The target is a cupin from Thioalkalivibrio, a member of a family of β-barrel proteins. The sequence used may be just one domain of it.

Target sequence: MRVITQNEHEFHPMGSDSDLEVCMVREAENGGISGFIRIRKGATLPRHRHIDAEETYMIKGRMDLGDGRIAQAGDYLVMDPDEVHEMVAMEDSLFFVTAHKGVEWL

Starting nanobody (VHH): QVQLQESGGGLVQAGGSLRLSCAASGGNLHFYTVGWFRQAPGKEREFVAASKGLIRKTYYADSVRGRFTISRDNAKNTVYLEMNSLKPEDTAVYYCAAGLFGVYDVSDPSGYKFWGQGTQVTVSS

Predicted complex (target, then binder):
Amino acid sequence: MRVITQNEHEFHPMGSDSDLEVCMVREAENGGISGFIRIRKGATLPRHRHIDAEETYMIKGRMDLGDGRIAQAGDYLVMDPDEVHEMVAMEDSLFFVTAHKGVEWL
Amino acid sequence: QVQLQESGGGLVQAGGSLRLSCAASGGNLHFYTVGWFRQAPGKEREFVAASKGLIRKTYYADSVRGRFTISRDNAKNTVYLEMNSLKPEDTAVYYCAAGLFGVYDVSDPSGYKFWGQGTQVTVSS
């Protein structure tokens, strides 16, 4: 069993500005990934394609899913393989992502 | 803001060795996939090697396997590319790149969001 406590979370930039950061907690040899994503109000999670199914749990905030739906704290999302989307933070947001394989950024 | 700085390039005779360094600021490379890419004049950019720090996994292009070694010094926030048995066809500008989350195919440059300026390696015959 491996435990990564809340006080051990390290957020690092995913892009050139500080509006989008990731705390990586798992990476697997088969390409599986898990991490926390922190994104500031108004910032975009860039357009990407999912290589395999991805599960997301909203911890804080609200995200525009790009199709008229809003995800908010407590919501659970699953993205299908090959799905392409981007998301925009309506509030400062935090969510947990886990997937069998990573994404392809477009 | 993650910034990457390559060093260690230069001119070397065929069969010689060089060690490239990629030092980072603004982010802990332990959590990043770090890749080395190279580009010769008139050619497309080519994958050389990569390291995933969290799983301690390394990857090599077939053309360099057995000759090049990627390694890390987390205390210095630096990734190295040790190049041995160098050949004239290894002549290129070598770039260090880093990607966080979503670097599924380490050979695909699109997964790397941070890039260094490059360092020239020239292997004379």
């Amino acid at each position: 069993m491996r435990v990564i406590t809340q006080n051990e979370h390290e957020f690092h930039p995913m892009g050139s500005d500080s509006d989008l950061e990731v705390c990586m907690v798992r990476e697997a040899e088969n390409g599986g990934i898990s991490g926390f994503i922190r994104i500031r109000k108004g910032a975009t999670l860039p357009r990407h394609r999912h290589i395999d199914a991805e599960e997301t749990y909203m911890i804080k905030g609200r995200m525009d899913l790009g199709d008229g739906r809003i995800a908010q704290a407590g919501d659970y999302l699953v993205m299908d393989p090959d799905e392409v989307h981007e998301m925009v933070a309506m509030e400062d947001s935090l969510f947990f992502v886990t997937a069998h394989k990573g994404v392809e950024w477009l | 803001q993650v910034q990457l700085q390559e060093s260690g390039g230069g001119l070397v005779q065929a069969g010689g060795s060089l060690r490239l360094s990629c030092a980072a600021s603004g982010g802990n490379l332990h959590f990043y996939t770090v890749g080395w890419f190279r580009q010769a004049p008139g050619k497309e950019r080519e994958f050389v090697a990569a390291s995933k720090g969290l799983i301690r996994k390394t990857y090599y292009a077939d053309s360099v396997r057995g000759r090049f070694t990627i390694s890390r010094d987390n205390a210095k926030n630096t990734v190295y590319l040790e190049m041995n048995s160098l050949k004239p066809e290894d002549t290129a500008v070598y770039y260090c790149a880093a990607g966080l989350f979503g670097v599924y195919d380490v050979s695909d440059p699109s997964g790397y969001k941070f890039w260094g300026q490059g360092t020239q390696v020239t292997v004379s015959s």

The site combines the target's loop from Glu10 to Asp17, a nonpolar strand surface carrying Val22, Met24, Ile33, Ile37 and Val97, and an acidic edge at Glu27 and Glu29. The nanobody's CDR1 lies against the loop, CDR2 meets the acidic edge, and CDR3 covers the nonpolar surface with Phe101.

All structures and binding effects described here are computed, and none has been measured. Residues are numbered sequentially along each chain, without an antibody numbering scheme. Every swap is in the binder.

## Variant 1: positions 31 and 104

The p.Phe31Thr, p.Tyr104Gln mutant is predicted to bind far less avidly than the starting design. Phe31 in CDR1 ordinarily rests against target Glu10 and His12, and Tyr104 in CDR3 against target Gly31, Ile51 and Lys101. The variant has no reliable bound structure, so its contacts are unknown. Replacing two flat rings with smaller polar groups plausibly costs packing surface, though neither swap is tested alone.

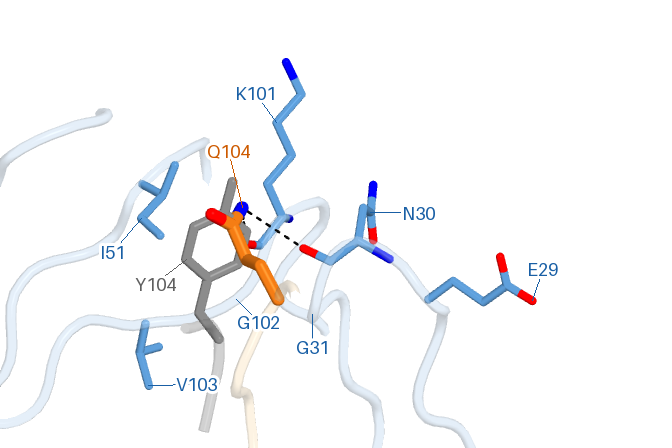
The p.Tyr104Gln swap near target Gly31, Ile51 and Lys101, with the old side chain gray, the new one orange and target residues blue. Each close-up shows one of several predicted models, with close polar atoms joined by dashes; the text counts only contacts that most of the models share.

## Variant 2: positions 102 and 111

Together, p.Gly102Trp and p.Gly111Ala seem to diminish predicted affinity sharply. In CDR3, binder Gly102 only grazes target Ile33, Gly102, Val103 and Trp105, while Gly111 has no lasting contact. The variant cannot be placed with confidence, and the contacts do not explain the loss. Glycine permits unusual backbone angles, so either swap could alter the loop's shape.

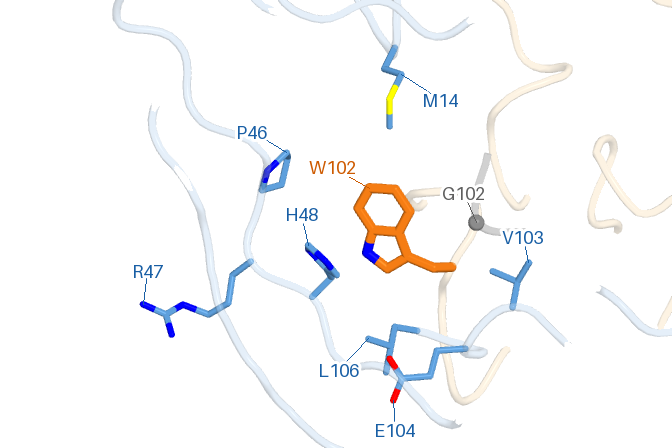
The p.Gly102Trp swap with target Met14, Pro46, His48 and Val103.

## Variant 3: positions 32 and 110

For the p.Tyr32Trp, p.Ser110Arg variant, predicted binding deteriorates. Tyr32 in CDR1 leans on target His12 and hydrogen-bonds to the backbone of Pro13, while Ser110 in CDR3 just brushes target Trp105. No dependable pose emerges. Tryptophan stays aromatic but is wider and lacks the hydroxyl, so it may not reproduce the bond. The long, charged arginine could also contribute.

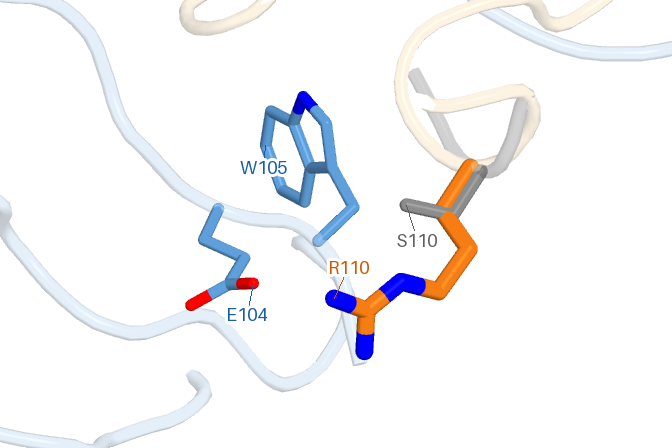
The p.Ser110Arg swap beside target Glu104 and Trp105, with the variant laid onto the earlier design's pose.

## Variant 4: positions 55 and 114

The pair p.Ile55Trp and p.Phe114His falls far short of the best design so far in predicted binding. Ile55 in CDR2 lies along target Glu27, Ala28 and Glu29, and Phe114 in CDR3 covers target Pro13, Met14 and Gly15. The variant's placement is unresolved. Tryptophan may crowd the first patch, or the more polar histidine may cover the second poorly.

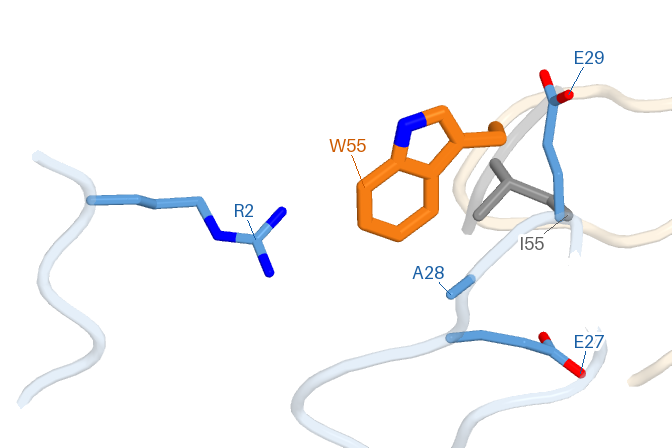
The p.Ile55Trp swap beside target Glu27, Ala28 and Glu29, with the variant laid onto the earlier design's pose.

## Variant 5: positions 100 and 113

The p.Leu100Arg, p.Lys113Arg mutant is expected to bind much less avidly than the best design so far. In CDR3, Leu100 nestles against target His12, Val22 and Met24, while Lys113 only skims target Met14 and Trp105. No trustworthy complex is modelled. Position 113 keeps its charge, so the likelier problem is the new charge at 100, on a largely nonpolar surface.

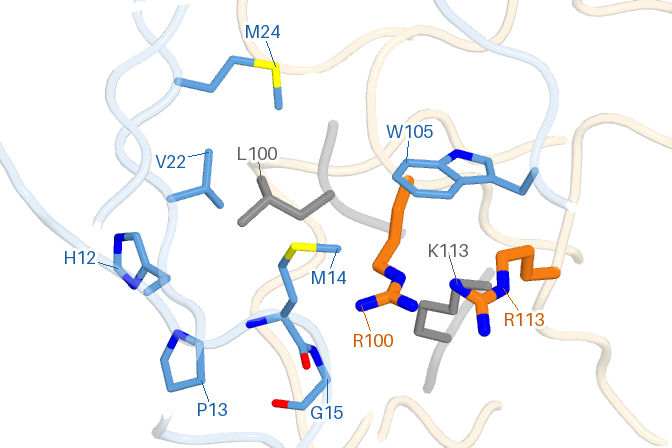
The p.Leu100Arg and p.Lys113Arg swaps among target His12, Met14, Val22, Met24 and Trp105.

## Variant 6: positions 102 and 110

Combining p.Gly102Glu with p.Ser110Tyr appears to cut predicted affinity steeply. Both original CDR3 residues touch the target only lightly, sharing its Trp105 as a neighbor, and the variant finds no convincing pose. Glutamate near target Ile33 and Val103 might be partly buried without a counter-charge, but the added bulk of tyrosine cannot be excluded as the cause.

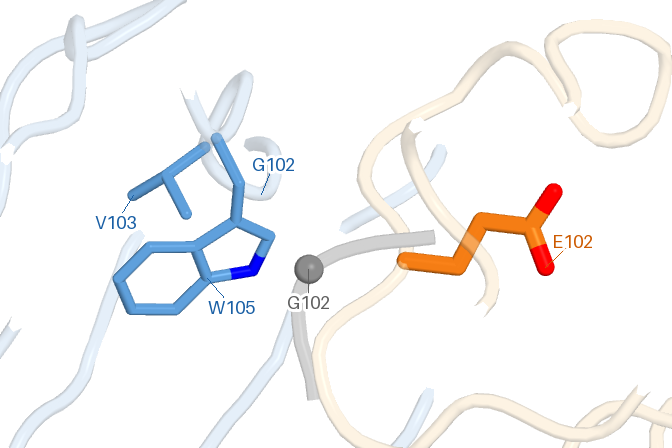
The p.Gly102Glu swap near target Gly102, Val103 and Trp105, with the variant laid onto the earlier design's pose.

## Variant 7: positions 52 and 54

With p.Lys52Arg and p.Leu54Ile, modelled binding worsens greatly. In CDR2, Lys52 forms a salt bridge with target Glu27, and Leu54 sits against target Met24 and Glu27. Although both swaps are conservative, the variant's position on the target is uncertain. Arginine presents its charge with a different reach and shape, and isoleucine branches closer to the backbone, so either may disturb the fit.

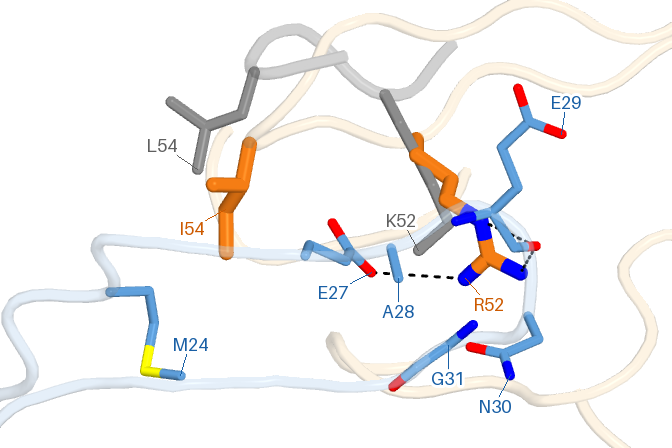
The p.Lys52Arg and p.Leu54Ile swaps by target Met24, Glu27 and Glu29.

## Variant 8: positions 32 and 104

The swaps p.Tyr32Val and p.Tyr104Leu underperform the best design so far by a wide margin in predicted binding. They remove the ring that meets target His12 and Pro13 and the ring that meets target Gly31, Ile51 and Lys101. No credible bound structure results. Both replacements are hydrophobic, which suggests that hydrophobicity cannot stand in for tyrosine's shape or hydroxyl in at least one of these places.

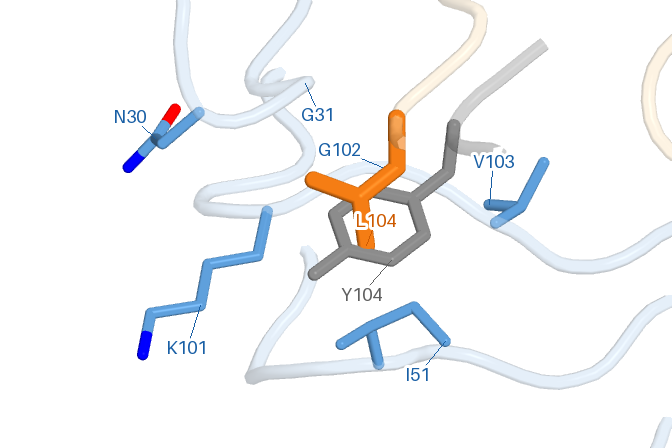
The p.Tyr104Leu swap near target Gly31, Ile51 and Lys101.

## Variant 9: positions 28 and 32

The p.Asn28Ser, p.Tyr32Phe mutant should, by prediction, bind far less avidly than the best design so far. In CDR1, Asn28 has a backbone hydrogen bond with target His12, and Tyr32 bonds to the backbone of target Pro13. The variant cannot be positioned reliably. Phenylalanine keeps the ring but drops the hydroxyl, pointing to that group as useful, although serine might instead unsettle the loop.

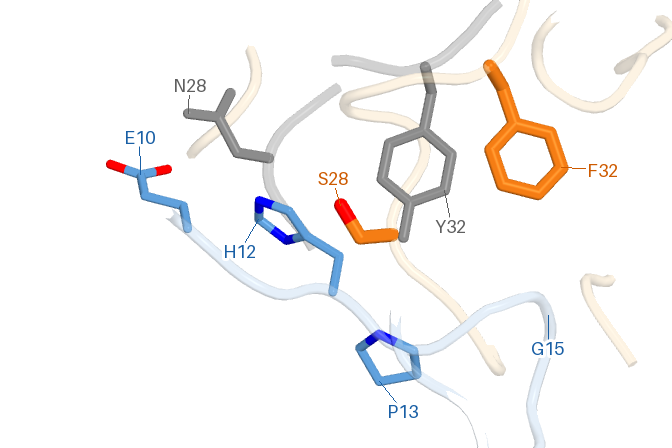
The p.Tyr32Phe and p.Asn28Ser swaps alongside target Glu10, His12 and Pro13.

## Variant 10: positions 100 and 102

Pairing p.Leu100Ser with p.Gly102Asn seems to weaken predicted affinity severely. Leu100's packing on target His12, Val22 and Met24 and binder Gly102's faint contacts give way to an undetermined pose. Serine is probably too small and polar to cover the leucine's patch, and asparagine adds another polar group beside nonpolar target residues.

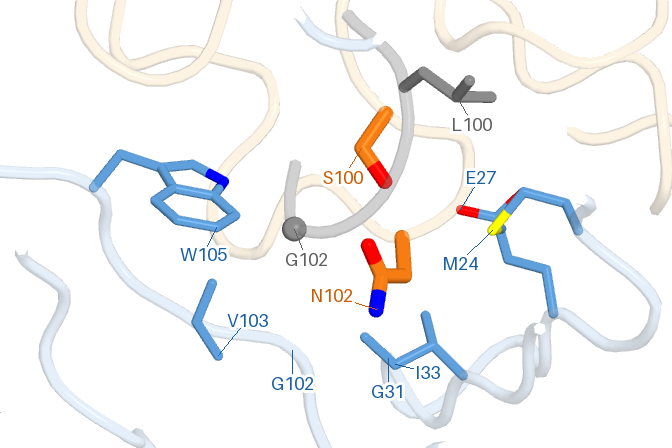
The p.Leu100Ser and p.Gly102Asn swaps near target Met24, Ile33, Val103 and Trp105, with the variant laid onto the earlier design's pose.

## Variant 11: positions 104 and 108

For the p.Tyr104Phe, p.Asp108Glu variant, predicted binding persists about unchanged. Phe104 touches the same target residues as tyrosine, namely Gly31, Ile51 and Lys101, so the hydroxyl looks dispensable here. Asp108 in CDR3 sits near the like-charged target Glu104, whereas Glu108 has no stable contact. Binder Ile55 also loses touch with target Ala28. With no net gain, neither swap is kept.

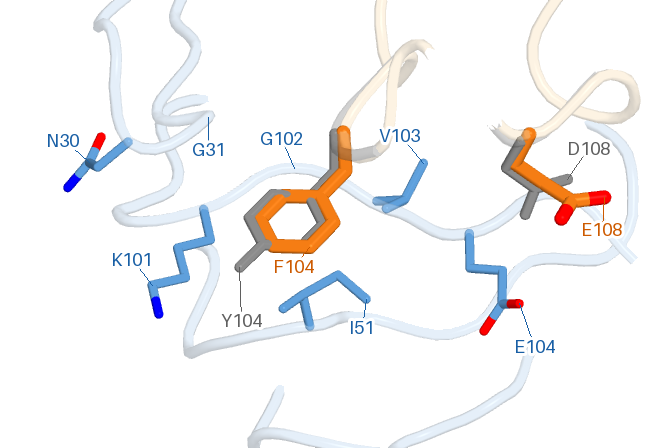
The p.Tyr104Phe and p.Asp108Glu swaps with target Gly31, Ile51, Lys101 and Glu104.

## Variant 12: positions 100 and 102

The combination of p.Leu100Ile and p.Gly102Trp outperforms the best design so far in predicted binding, and both swaps are carried forward. Ile100 keeps target Val22 and trades His12 and Met24 for Met14. Where glycine hardly makes contact, Trp102 presses against target Met14, Leu45, Pro46, His48, Val103 and Trp105. It also makes a backbone hydrogen bond with Trp105, while binder Phe101 loses its own such bond and gains target Ser34.

The indole plausibly fills space that glycine leaves empty. Yet the same tryptophan fares badly in variant 2, so it may need Ile100 beside it, or Ala111 may be the problem there.

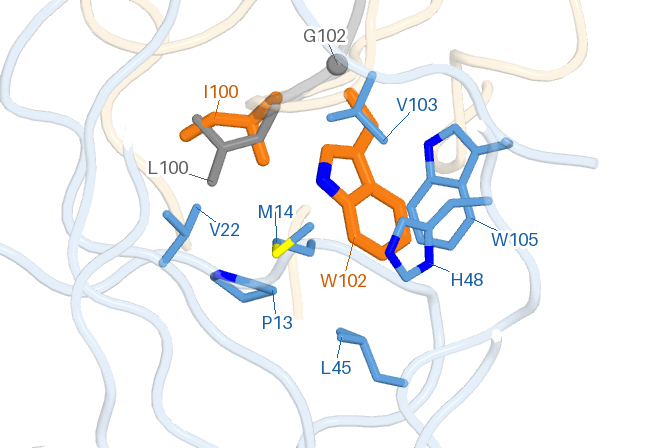
The p.Gly102Trp and p.Leu100Ile swaps among target Met14, Val22, Leu45, His48 and Trp105.

## Variant 13: positions 31 and 52

The p.Phe31Arg, p.Lys52Tyr mutant is computed to bind far less avidly than the best design so far, which now carries Ile100 and Trp102. The swaps remove the ring on target Glu10 and His12 and the charge paired with target Glu27. No well-defined pose remains. Arginine could in principle pair with Glu10, but any such benefit apparently fails to offset the losses.

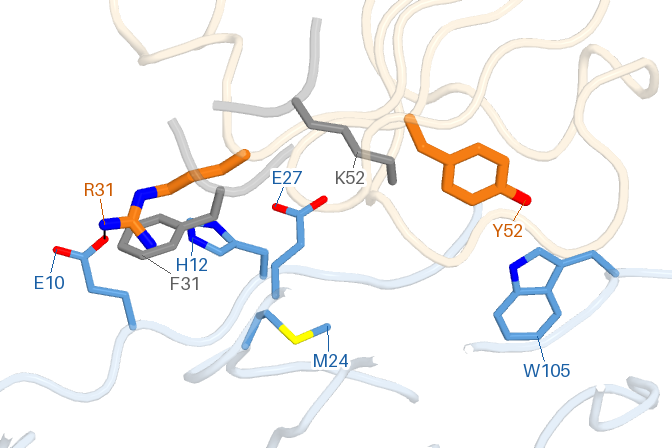
The p.Phe31Arg and p.Lys52Tyr swaps with target Glu10, His12 and Glu27.

## Variant 14: positions 103 and 104

Introducing p.Val103Thr and p.Tyr104Leu seems to lower predicted affinity drastically. Binder Val103 in CDR3 only grazes the target's own Val103, whereas Tyr104 lies against target Gly31, Ile51 and Lys101. The modelled placement is unreliable. Leucine at 104 accompanies a large predicted loss for the second time, whereas phenylalanine is tolerated. This suggests a need for a flat ring, though threonine may share the blame.

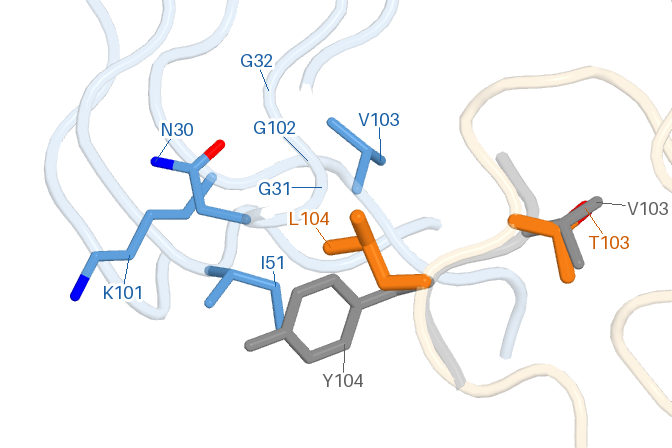
The p.Tyr104Leu and p.Val103Thr swaps near target Gly31, Ile51 and Val103, with the variant laid onto the earlier design's pose.

## Variant 15: positions 54 and 113

For the p.Leu54Phe, p.Lys113Ala variant, predicted binding improves, and both swaps are kept. In the best design so far, Leu54 reaches only target Met24. Phe54 extends along Met24, Val25, Arg26 and Glu27, its broad ring probably covering the strand better. Lys113 rests on target Gly15 and Trp105, while Ala113 merely brushes Met14 and Gly15.

CDR3's other contacts change too. Trp102 gains a hydrogen bond to target Glu54 and stops packing against target Val103 and Trp105, and Tyr104 exchanges target Lys101 for Ile33. Either swap, or both, could account for the gain.

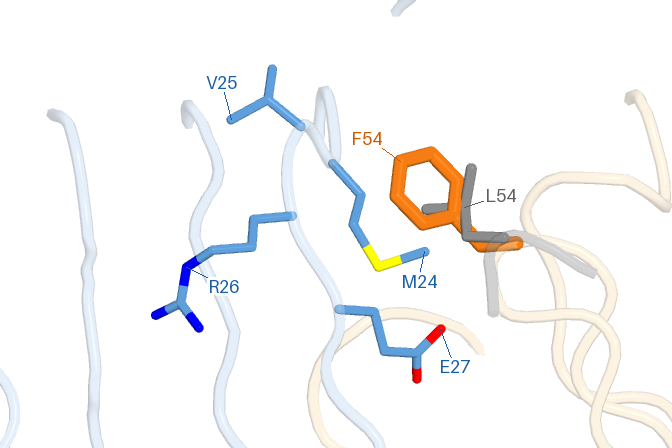
The p.Leu54Phe swap along target Met24, Val25, Arg26 and Glu27.

## Variant 16: positions 52 and 100

The pair p.Lys52Val and p.Ile100Ser trails the best design so far by a long way in predicted binding. Val52 loses the salt bridge to target Glu27 and makes no persistent contact. Ser100 only skims target Met14 and Gly15, where isoleucine sits firmly on Met14 and Val22.

The binder shifts: its Gln1 leaves target Ser16, Phe31 leaves Glu10, and Tyr32 moves from His12 to Gly15. Losing a charged anchor and a nonpolar one together plausibly lets it slide.

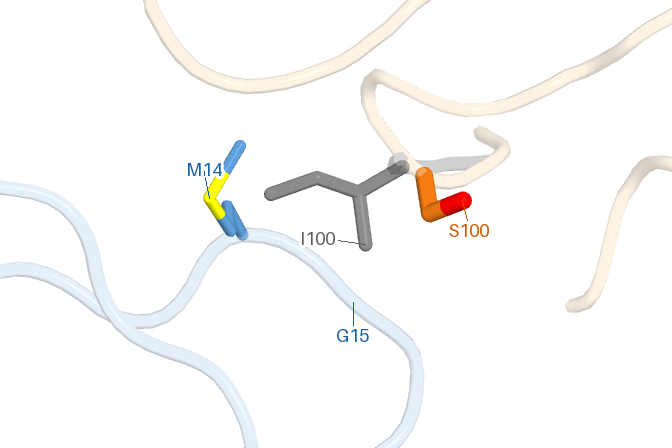
The p.Ile100Ser swap near target Met14 and Gly15, with the old binder laid onto the new pose.

## The resulting design

The best design overall is variant 15, carrying p.Leu54Phe, p.Leu100Ile, p.Gly102Trp and p.Lys113Ala. It is predicted to bind far better than the start, with moderate confidence in the modelled interface.

Final sequence: QVQLQESGGGLVQAGGSLRLSCAASGGNLHFYTVGWFRQAPGKEREFVAASKGFIRKTYYADSVRGRFTISRDNAKNTVYLEMNSLKPEDTAVYYCAAGIFWVYDVSDPSGYAFWGQGTQVTVSS

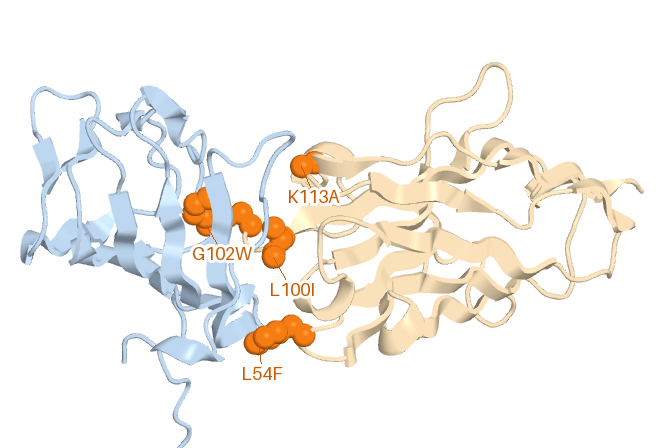
The whole final complex, with the target pale blue, the binder pale orange and side chains that differ from the start as orange spheres.

## What this target wants

The predictions favor a hydrophobic CDR3 core. Ile100 covers target Met14 and Val22, and the never-varied Phe101 spreads across the strand surface. Trp102, with Ile100 beside it, meets target Met14, Ile33, Ile37 and Leu45 and hydrogen-bonds to Glu54. Position 104 appears to need an aromatic ring against target Ile51, with or without a hydroxyl.

Along the target's loop, the predictions favor Phe31 on Glu10 and His12, Tyr32 bonded to the Pro13 backbone, and Phe114 over Pro13 to Gly15, while binder position 113 can be small. In CDR2, they favor Phe54 along the strand, Ile55 beside it, and Lys52 and Lys57 paired with target Glu27 and Glu29 respectively.

They argue against small polar or charged residues at binder positions 100 and 102, nonaromatic residues at 31 and 104, and replacing Tyr32 or Lys52, even conservatively. Because every variant carries two swaps, these preferences are inferred from patterns across pairs.